Scientist: The target is a bacterial carrier domain-containing protein: MSLDTRLRSIFNTVLEIDASLPDSSLRYQETPGWDSLGAVLLISSIEEEFRIEIDTDRALKMETFDGAAQMLRELGVPD

The starting binder is a nanobody, numbered sequentially along its chain: QVQLQESGGGLVQAGGSLRLSCTTSGFTSNNKVDSWFRQAPGEEREFVGAIGWRNPLKDYADSVKGRFTISRDNAKNTFYLQMNSLKTEDTAVYYCARIAYDENGRPYFVWGQGTQVTVSS

Predicted starting complex, target first:
């Protein structure tokens, strides 16, 4: 599966959101469930799925789905 | 069964310091995210900070940045919240929490019972 597909599966599972929502609409503190609790769960699940370490600076900047996907590409996660 | 237990709460004067401890038991997963939350009377539970398993991802609420620090001692199955420069608005019940995963891989928090921190002016 692609990076984006794997990442969206994590968002859907962790945040319990409608799979039909566009990726571009997903935003920290606007998307249901994506509050401070949801963010901690997302980071944990992303690290587990992709077997990576996300440093604090990157974690603090993860505010959109597309930003999270770009962060993963920068950390070397292949498409 | 999995358990978390907070300790170290109490009464402290504004400007003072306090260290909370959370002892964990019964967890079988190596992937652990340890966190602290707090709840003041009449308010929703608020994120304070967290530390991750694979790196020391230390994320803190803006209201506590620079004053609170999370640390971990895996040999003792304990993680800590060091609270410095305490303010009256830090008064709350503090909860420790750890992320676990269900049979379907969905993450959820396992909560402690809470410890009261009261900061007097």
């Amino acid at each position: 599966m692609s990076l984006d597909t794997r990442l969206r599966s994590i968002f859907n599972t962790v945040l319990e959101i409608d799979a039909s929502l566009p990726d571009s609409s997903l935003r920290y503190q606007e998307t249901p469930g994506w509050d401070s609790l949801g963010a901690v769960l997302l980071i944990s699940s992303i690290e587990e799925e992709f077997r990576i370490e996300i440093d604090t600076d990157r974690a603090l900047k993860m505010e959109t789905f597309d930003g999270a996907a770009q962060m993963l590409r920068e950390l070397g996660v292949p498409d | 069964q999995v358990q978390l237990q907070e300790s170290g709460g109490g009464l402290v004067q504004a400007g003072g310091s306090l260290r909370l401890s959370c002892t964990t038991s019964g967890f079988t997963s190596n992937n652990k995210v340890d966190s602290w939350f707090r709840q003041a009377p009449g308010e929703e539970r608020e994120f304070v900070g967290a530390i991750g398993w694979r790196n020391p991802l230390k994320d803190y609420a803006d209201s506590v940045k620079g004053r609170f620090t999370i640390s971990r001692d895996n040999a003792k199955n304990t993680f800590y919240l060091q609270m410095n420069s305490l303010k009256t608005e830090d008064t709350a019940v503090y909860y420790c929490a750890r992320i676990a995963y269900d049979e379907n891989g969905r993450p959820y928090f396992v909560w402690g019972q809470g410890t009261q921190v009261t900061v007097s002016s």

Colleague: All the structures and binding outcomes here are computed predictions, not measurements.

Scientist: What does R54S/L57F/K58S do to the binder?

Colleague: Computed binding goes up sharply, and this becomes the working design. All three mutations lie in CDR2. Leu57 only grazes target Ile54, whereas Phe57 settles against target Ala39, Val40, Ile43, Ala59 and Leu60, a nonpolar patch well suited to an aromatic ring. Ser54 gives up a salt bridge to target Glu48 but removes a positive charge near target Arg51, and Ser58 makes little contact. The binder also shifts position, so no single mutation can take the credit.

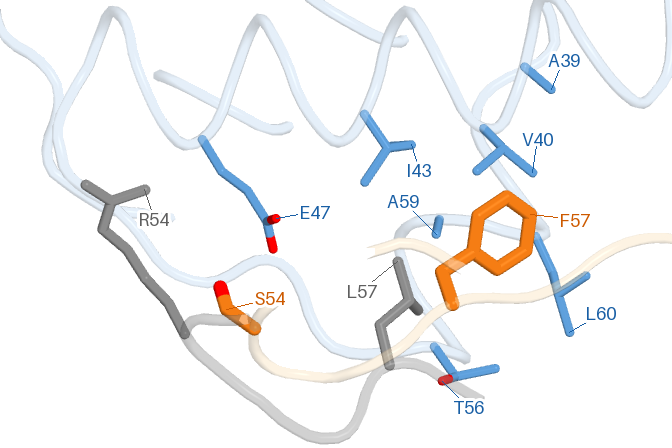
L57F and R54S (old side chains gray, new orange) with target Ala39, Val40, Ile43, Glu47, Thr56, Ala59 and Leu60 (blue). Dashes in these pictures mark polar contacts in a single prediction; the text follows the consensus of the predictions, so the two can differ.

Scientist: What about K32Y in CDR1?

Colleague: It is predicted to strengthen binding greatly, and it is carried forward. The contacts don't explain why: Lys32 brushes target Ser44, and Tyr32 has no stable contact with the target.

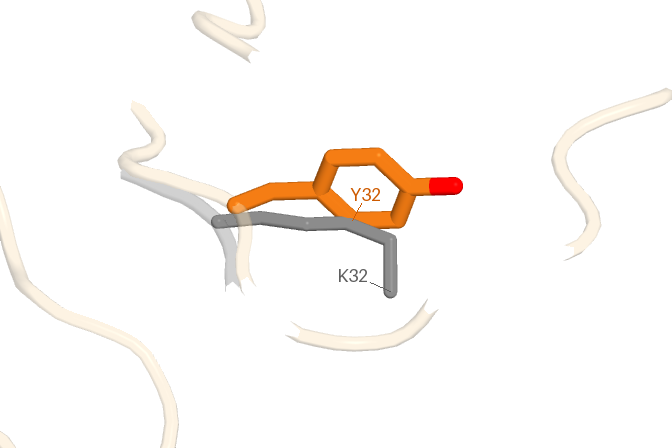
K32Y, with no target residue near enough to draw.

Scientist: How does F57I fare?

Colleague: It is expected to hurt badly, so Phe57 stays. The ring's contacts across the target's nonpolar patch disappear, and Ile57 finds no lasting replacement. Both side chains are hydrophobic, which suggests that size and shape matter here too.

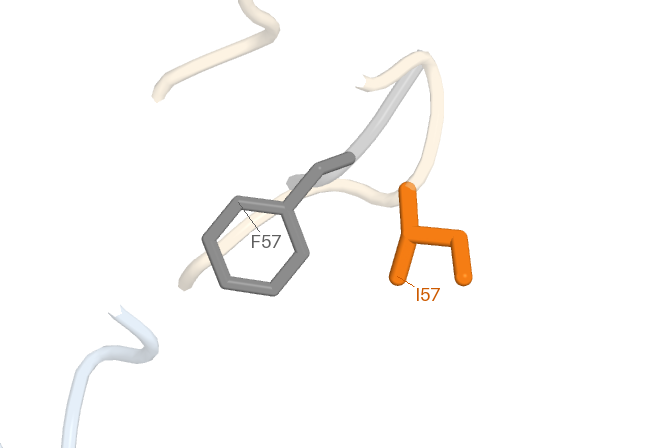
F57I, with the old binder overlaid on the new pose and no target residue close enough to show.

Scientist: And N30S/Y32P/P56G?

Colleague: Computed binding is about the same, and the working design stands. In CDR1, Ser30 and Pro32 make glancing contact with target Glu48 and Ser44, respectively, while CDR2 position 56 stays clear of the target. Binder Asn31 gains hydrogen bonds to target Ser44, but binder Pro107 loses its packing against target Leu41, so gains and losses may cancel.

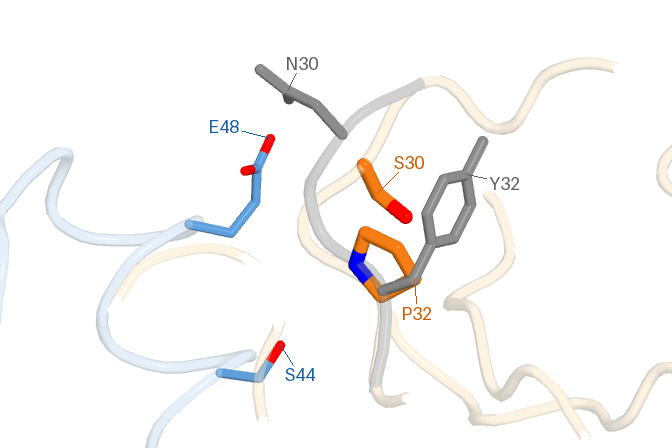
N30S and Y32P near target Ser44 and Glu48, with the old binder overlaid on the new pose.

Scientist: What happens with N31V/F109L?

Colleague: The pair is expected to reduce affinity substantially and is dropped. In CDR1, Asn31 lightly touches target Ser44 and Glu48, while Val31 reaches only Glu48. In CDR3, Leu109 loses the faint contact of Phe109 with target Leu37. Such small differences don't account for so large a drop.

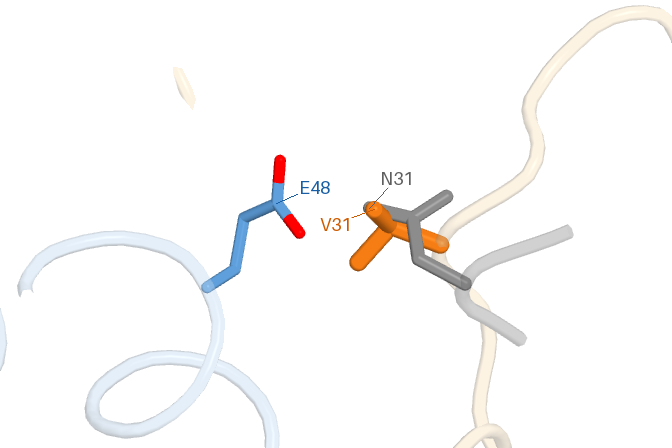
N31V beside target Glu48.

Scientist: What is the prediction for N55S/Y101F?

Colleague: It is expected to enhance affinity, and both mutations join the working design. In CDR2, Ser55 replaces the loose contacts of Asn55 with hydrogen bonds to target Glu47 and the backbone of target Ile54. In CDR3, Phe101 lacks the hydroxyl and loses the hydrogen bond to the backbone of target Leu41, but it packs against that residue and still meets target Ser45. Binder Trp53 also comes to rest on target Ser44 and Glu48. A small hydrogen-bond donor suits a carboxylate and a nonpolar ring suits leucine, though either mutation could be responsible.

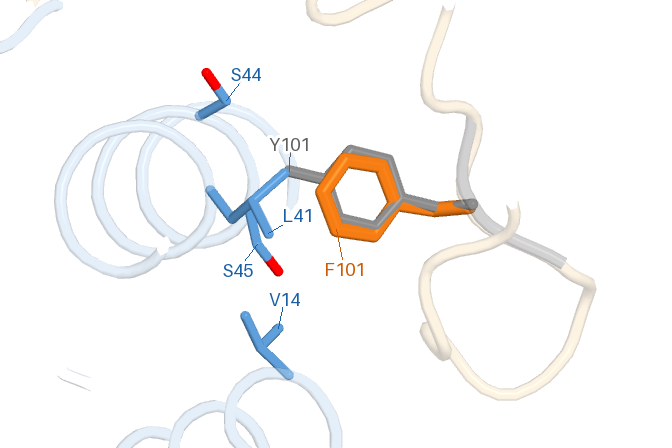
Y101F with target Val14, Leu41, Ser44 and Ser45.

Scientist: How about N31T/W53R?

Colleague: Computed binding goes down, so neither is kept. Thr31 hydrogen-bonds to target Glu48, which Asn31 only skims. In CDR2, however, Arg53 loses the tryptophan's packing against target Ser44 and Glu48 and forms no stable contact of its own. Placing a positive charge near acidic residues doesn't guarantee a salt bridge.

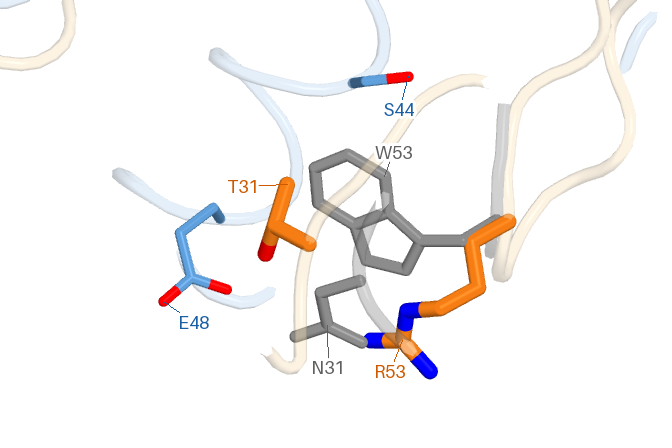
N31T and W53R with target Ser44 and Glu48.

Scientist: What does F57I do in the current working design?

Colleague: It is predicted to weaken binding, and Phe57 again stays. Ile57 holds on to target Thr56 and Ala59 but lets go of Ala39, Val40, Ile43 and Leu60, and binder Trp53 loses its packing too. The smaller, branched side chain seems unable to span the patch.

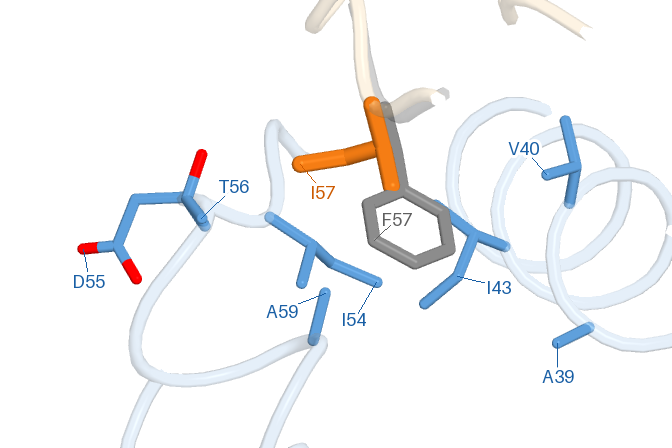
F57I with target Ala39, Val40, Ile43, Ile54, Asp55, Thr56 and Ala59.

Scientist: And P56G/A100P?

Colleague: Predicted binding holds level, and the pair isn't adopted. Gly56 loses the proline's slight contact with target Thr56, and CDR3 position 100 has no firm target contact before or after. Elsewhere, binder Trp53 leaves target Ser44 and Glu48, while binder Phe101 and Asn31 pick them up, perhaps compensating.

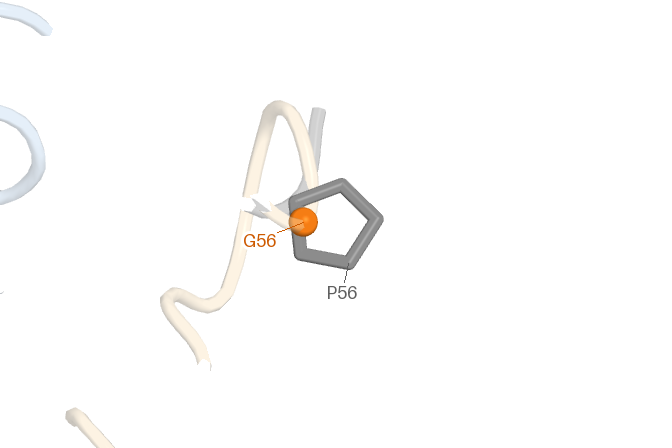
P56G, with no target residue within drawing range.

Scientist: What comes of V33Q in CDR1?

Colleague: Computed binding falls steeply, so Val33 remains. The valine nestles against target Val40 and Leu41, whereas Gln33 hydrogen-bonds to target Ser44 instead. The binder shifts, and although some new contacts form, its Phe47 and Ala50 come away from target Leu37 and Val40. A longer, polar side chain probably fits this hydrophobic spot poorly.

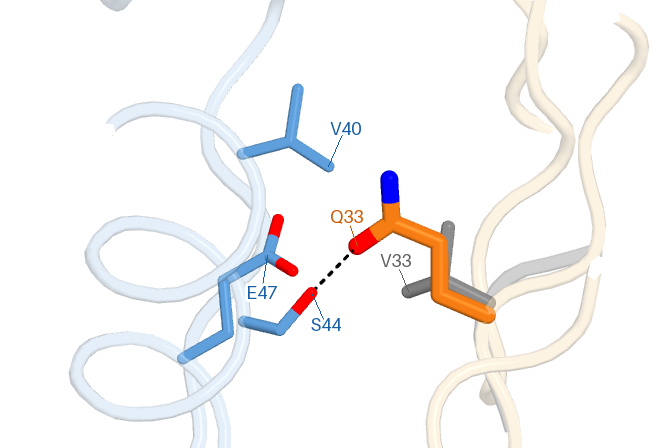
V33Q with target Val40, Ser44 and Glu47, the old binder overlaid on the new pose.

Scientist: How does the design with D59Q/N104D compare?

Colleague: It is expected neither to help nor to hurt, leaving the working design unchanged. In CDR2, Gln59 loses the hydrogen bond from Asp59 to target Ser36, but still lies against that residue and adds target Val40. The backbone of binder Tyr60 also loses its bond to target Ser36. Position 104 in CDR3 just brushes target Thr13 either way.

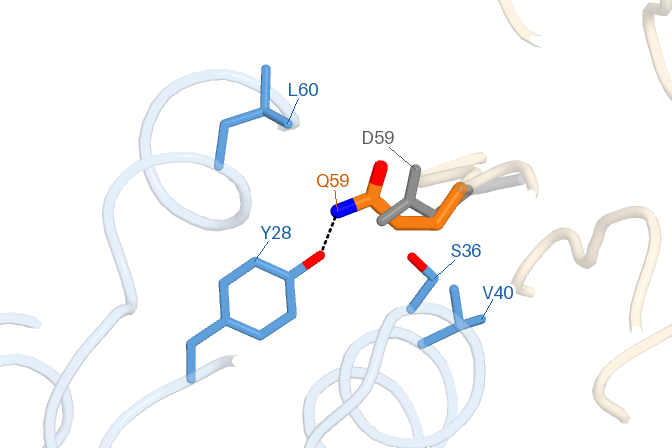
D59Q with target Tyr28, Ser36, Val40 and Leu60.

Scientist: What about W53A/S54G?

Colleague: Computed binding hardly moves, and the mutations aren't kept. Shortening these CDR2 side chains removes the packing of Trp53 against target Ser44 and Glu48, and of Ser54 against target Glu47. Binder Phe101 and Asn31 take up the tryptophan's partners, which may be why it appears dispensable.

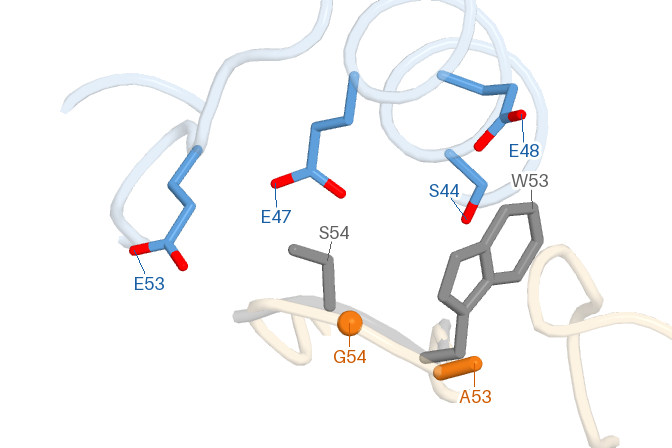
W53A and S54G with target Ser44, Glu47, Glu48 and Glu53.

Scientist: And N31T/G52T/W53A?

Colleague: Expected affinity is essentially unchanged, as is the working design. Thr31 hydrogen-bonds to target Glu48, Thr52 in CDR2 presses against target Ile43 and Ser44 where glycine makes little contact, and Ala53 gives up the tryptophan's packing. Since Thr31 and the loss of Trp53 are tolerated here, arginine may be the problem in N31T/W53R, though Thr52 could be masking a cost.

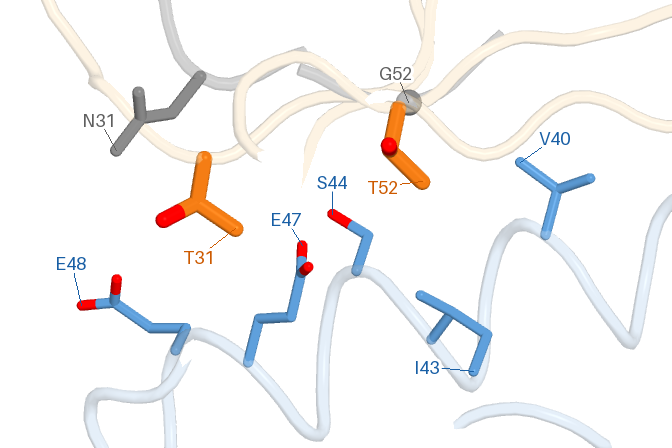
G52T and N31T with target Val40, Ile43, Ser44, Glu47 and Glu48.

Scientist: What does D59T do?

Colleague: It is expected to reduce affinity, so Asp59 stays. Thr59 hydrogen-bonds to the backbone of target Ser36 and adds packing against target Val40, while binder Tyr60 loses its backbone bond and binder Trp53 its packing. Those same losses occur with D59Q/N104D at no predicted cost, so they can't fully explain this result. Threonine's branched shape may fit less well.

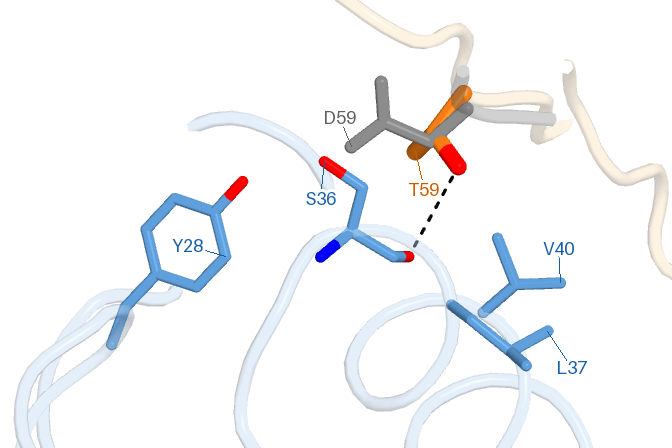
D59T with target Tyr28, Ser36, Leu37 and Val40.

Scientist: How does A50V/D59L/R106Q come out?

Colleague: It is predicted to weaken binding severely and is set aside. In CDR2, Val50 adds target Leu37 to the alanine's contact with Val40, while Leu59 rests on target Ser36 and Val40 without the aspartate's hydrogen bond. In CDR3, Gln106 hydrogen-bonds to target Glu16, which Arg106 only grazes. Binder Ser55 also loses its bond to target Glu47. Lost polar contacts or crowding could be responsible, but the mutations can't be separated.

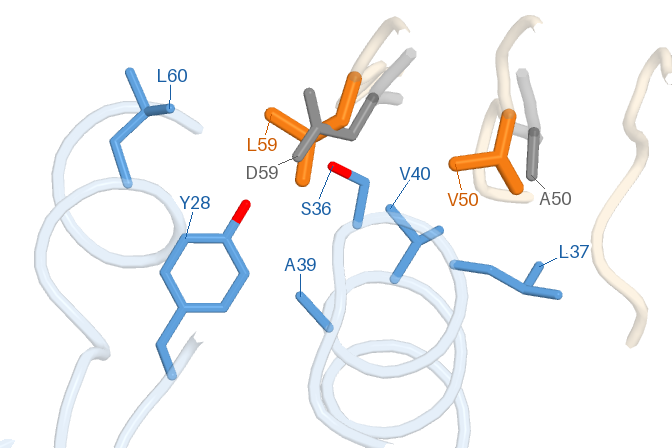
D59L and A50V with target Tyr28, Ser36, Leu37, Ala39, Val40 and Leu60.

Scientist: What about D59H/I99Y?

Colleague: Computed binding goes far down, and both are discarded. His59 still hydrogen-bonds to target Ser36, and Tyr99 in CDR3 meets target Leu41 as Ile99 does. Binder Ser55 and Tyr60 lose their bonds to target Glu47 and Ser36, although others form. The bulkier rings may disturb the fit, but neither can be blamed alone.

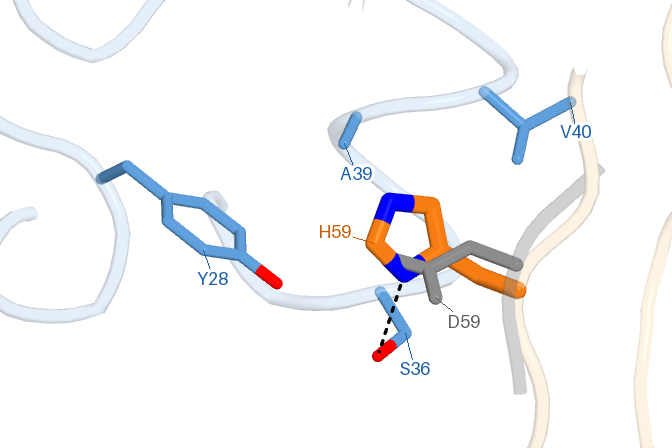
D59H with target Tyr28, Ser36, Ala39 and Val40.

Scientist: And P56S?

Colleague: That is expected to hurt, so Pro56 is retained. The proline scarcely touches target Thr56, while Ser56 hydrogen-bonds to it through its own backbone and also bonds to the backbone of target Ile54. However, binder Ser55 loses its bonds to target Glu47 and Ile54. Serine may be rearranging the loop's hydrogen bonds. Lost rigidity is a less convincing reason, because both designs containing Gly56 hold level.

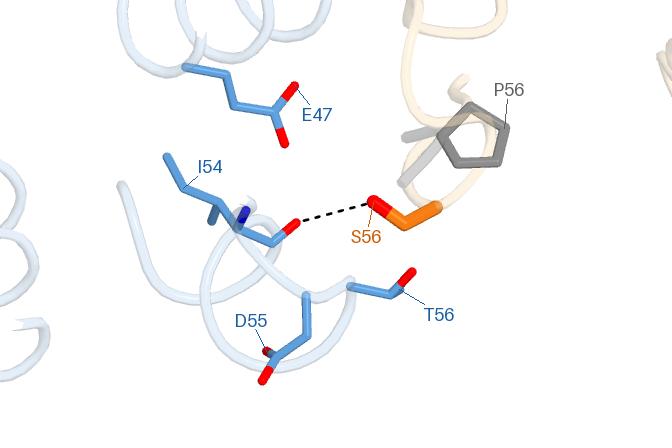
P56S with target Glu47, Ile54, Asp55 and Thr56.

Scientist: Which design is best overall?

Colleague: The one carrying K32Y/R54S/N55S/L57F/K58S/Y101F. It is predicted to bind far more strongly than the start, with a confidently modelled interface.

Its sequence is: QVQLQESGGGLVQAGGSLRLSCTTSGFTSNNYVDSWFRQAPGEEREFVGAIGWSSPFSDYADSVKGRFTISRDNAKNTFYLQMNSLKTEDTAVYYCARIAFDENGRPYFVWGQGTQVTVSS

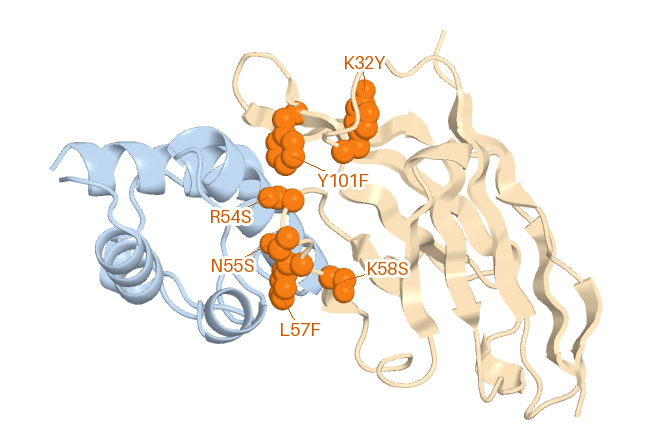
The final complex, with the target pale blue, the binder pale orange and side chains that differ from the start as orange spheres.

Scientist: So what does this target want from a binder?

Colleague: The predictions favor close-fitting nonpolar side chains on its helical surface. The clearest cases are an aromatic Phe57, spanning target Ala39, Val40, Ile43, Thr56, Ala59 and Leu60, and a compact Val33 against target Val40 and Leu41. Binder Phe47 and Ala50 cover target Leu37 and Val40, while binder Ile99, Phe101 and Pro107 gather around target Leu41.

At the edges, they favor short polar side chains: binder Ser55 bonding to target Glu47 and the Ile54 backbone, and binder Asp59 bonding to target Ser36 alongside the binder's Tyr60 backbone. Binder Tyr32 is favored for reasons the contacts don't reveal, while Trp53 and Ser54 can shrink together at little predicted cost.

In the binder, the predictions argue against isoleucine at 57, glutamine at 33, threonine at 59 and serine at 56, and less certainly against arginine at 53 or extra bulk at 50 and 99. A new hydrogen bond is no assurance of better computed binding when it displaces existing packing or other bonds.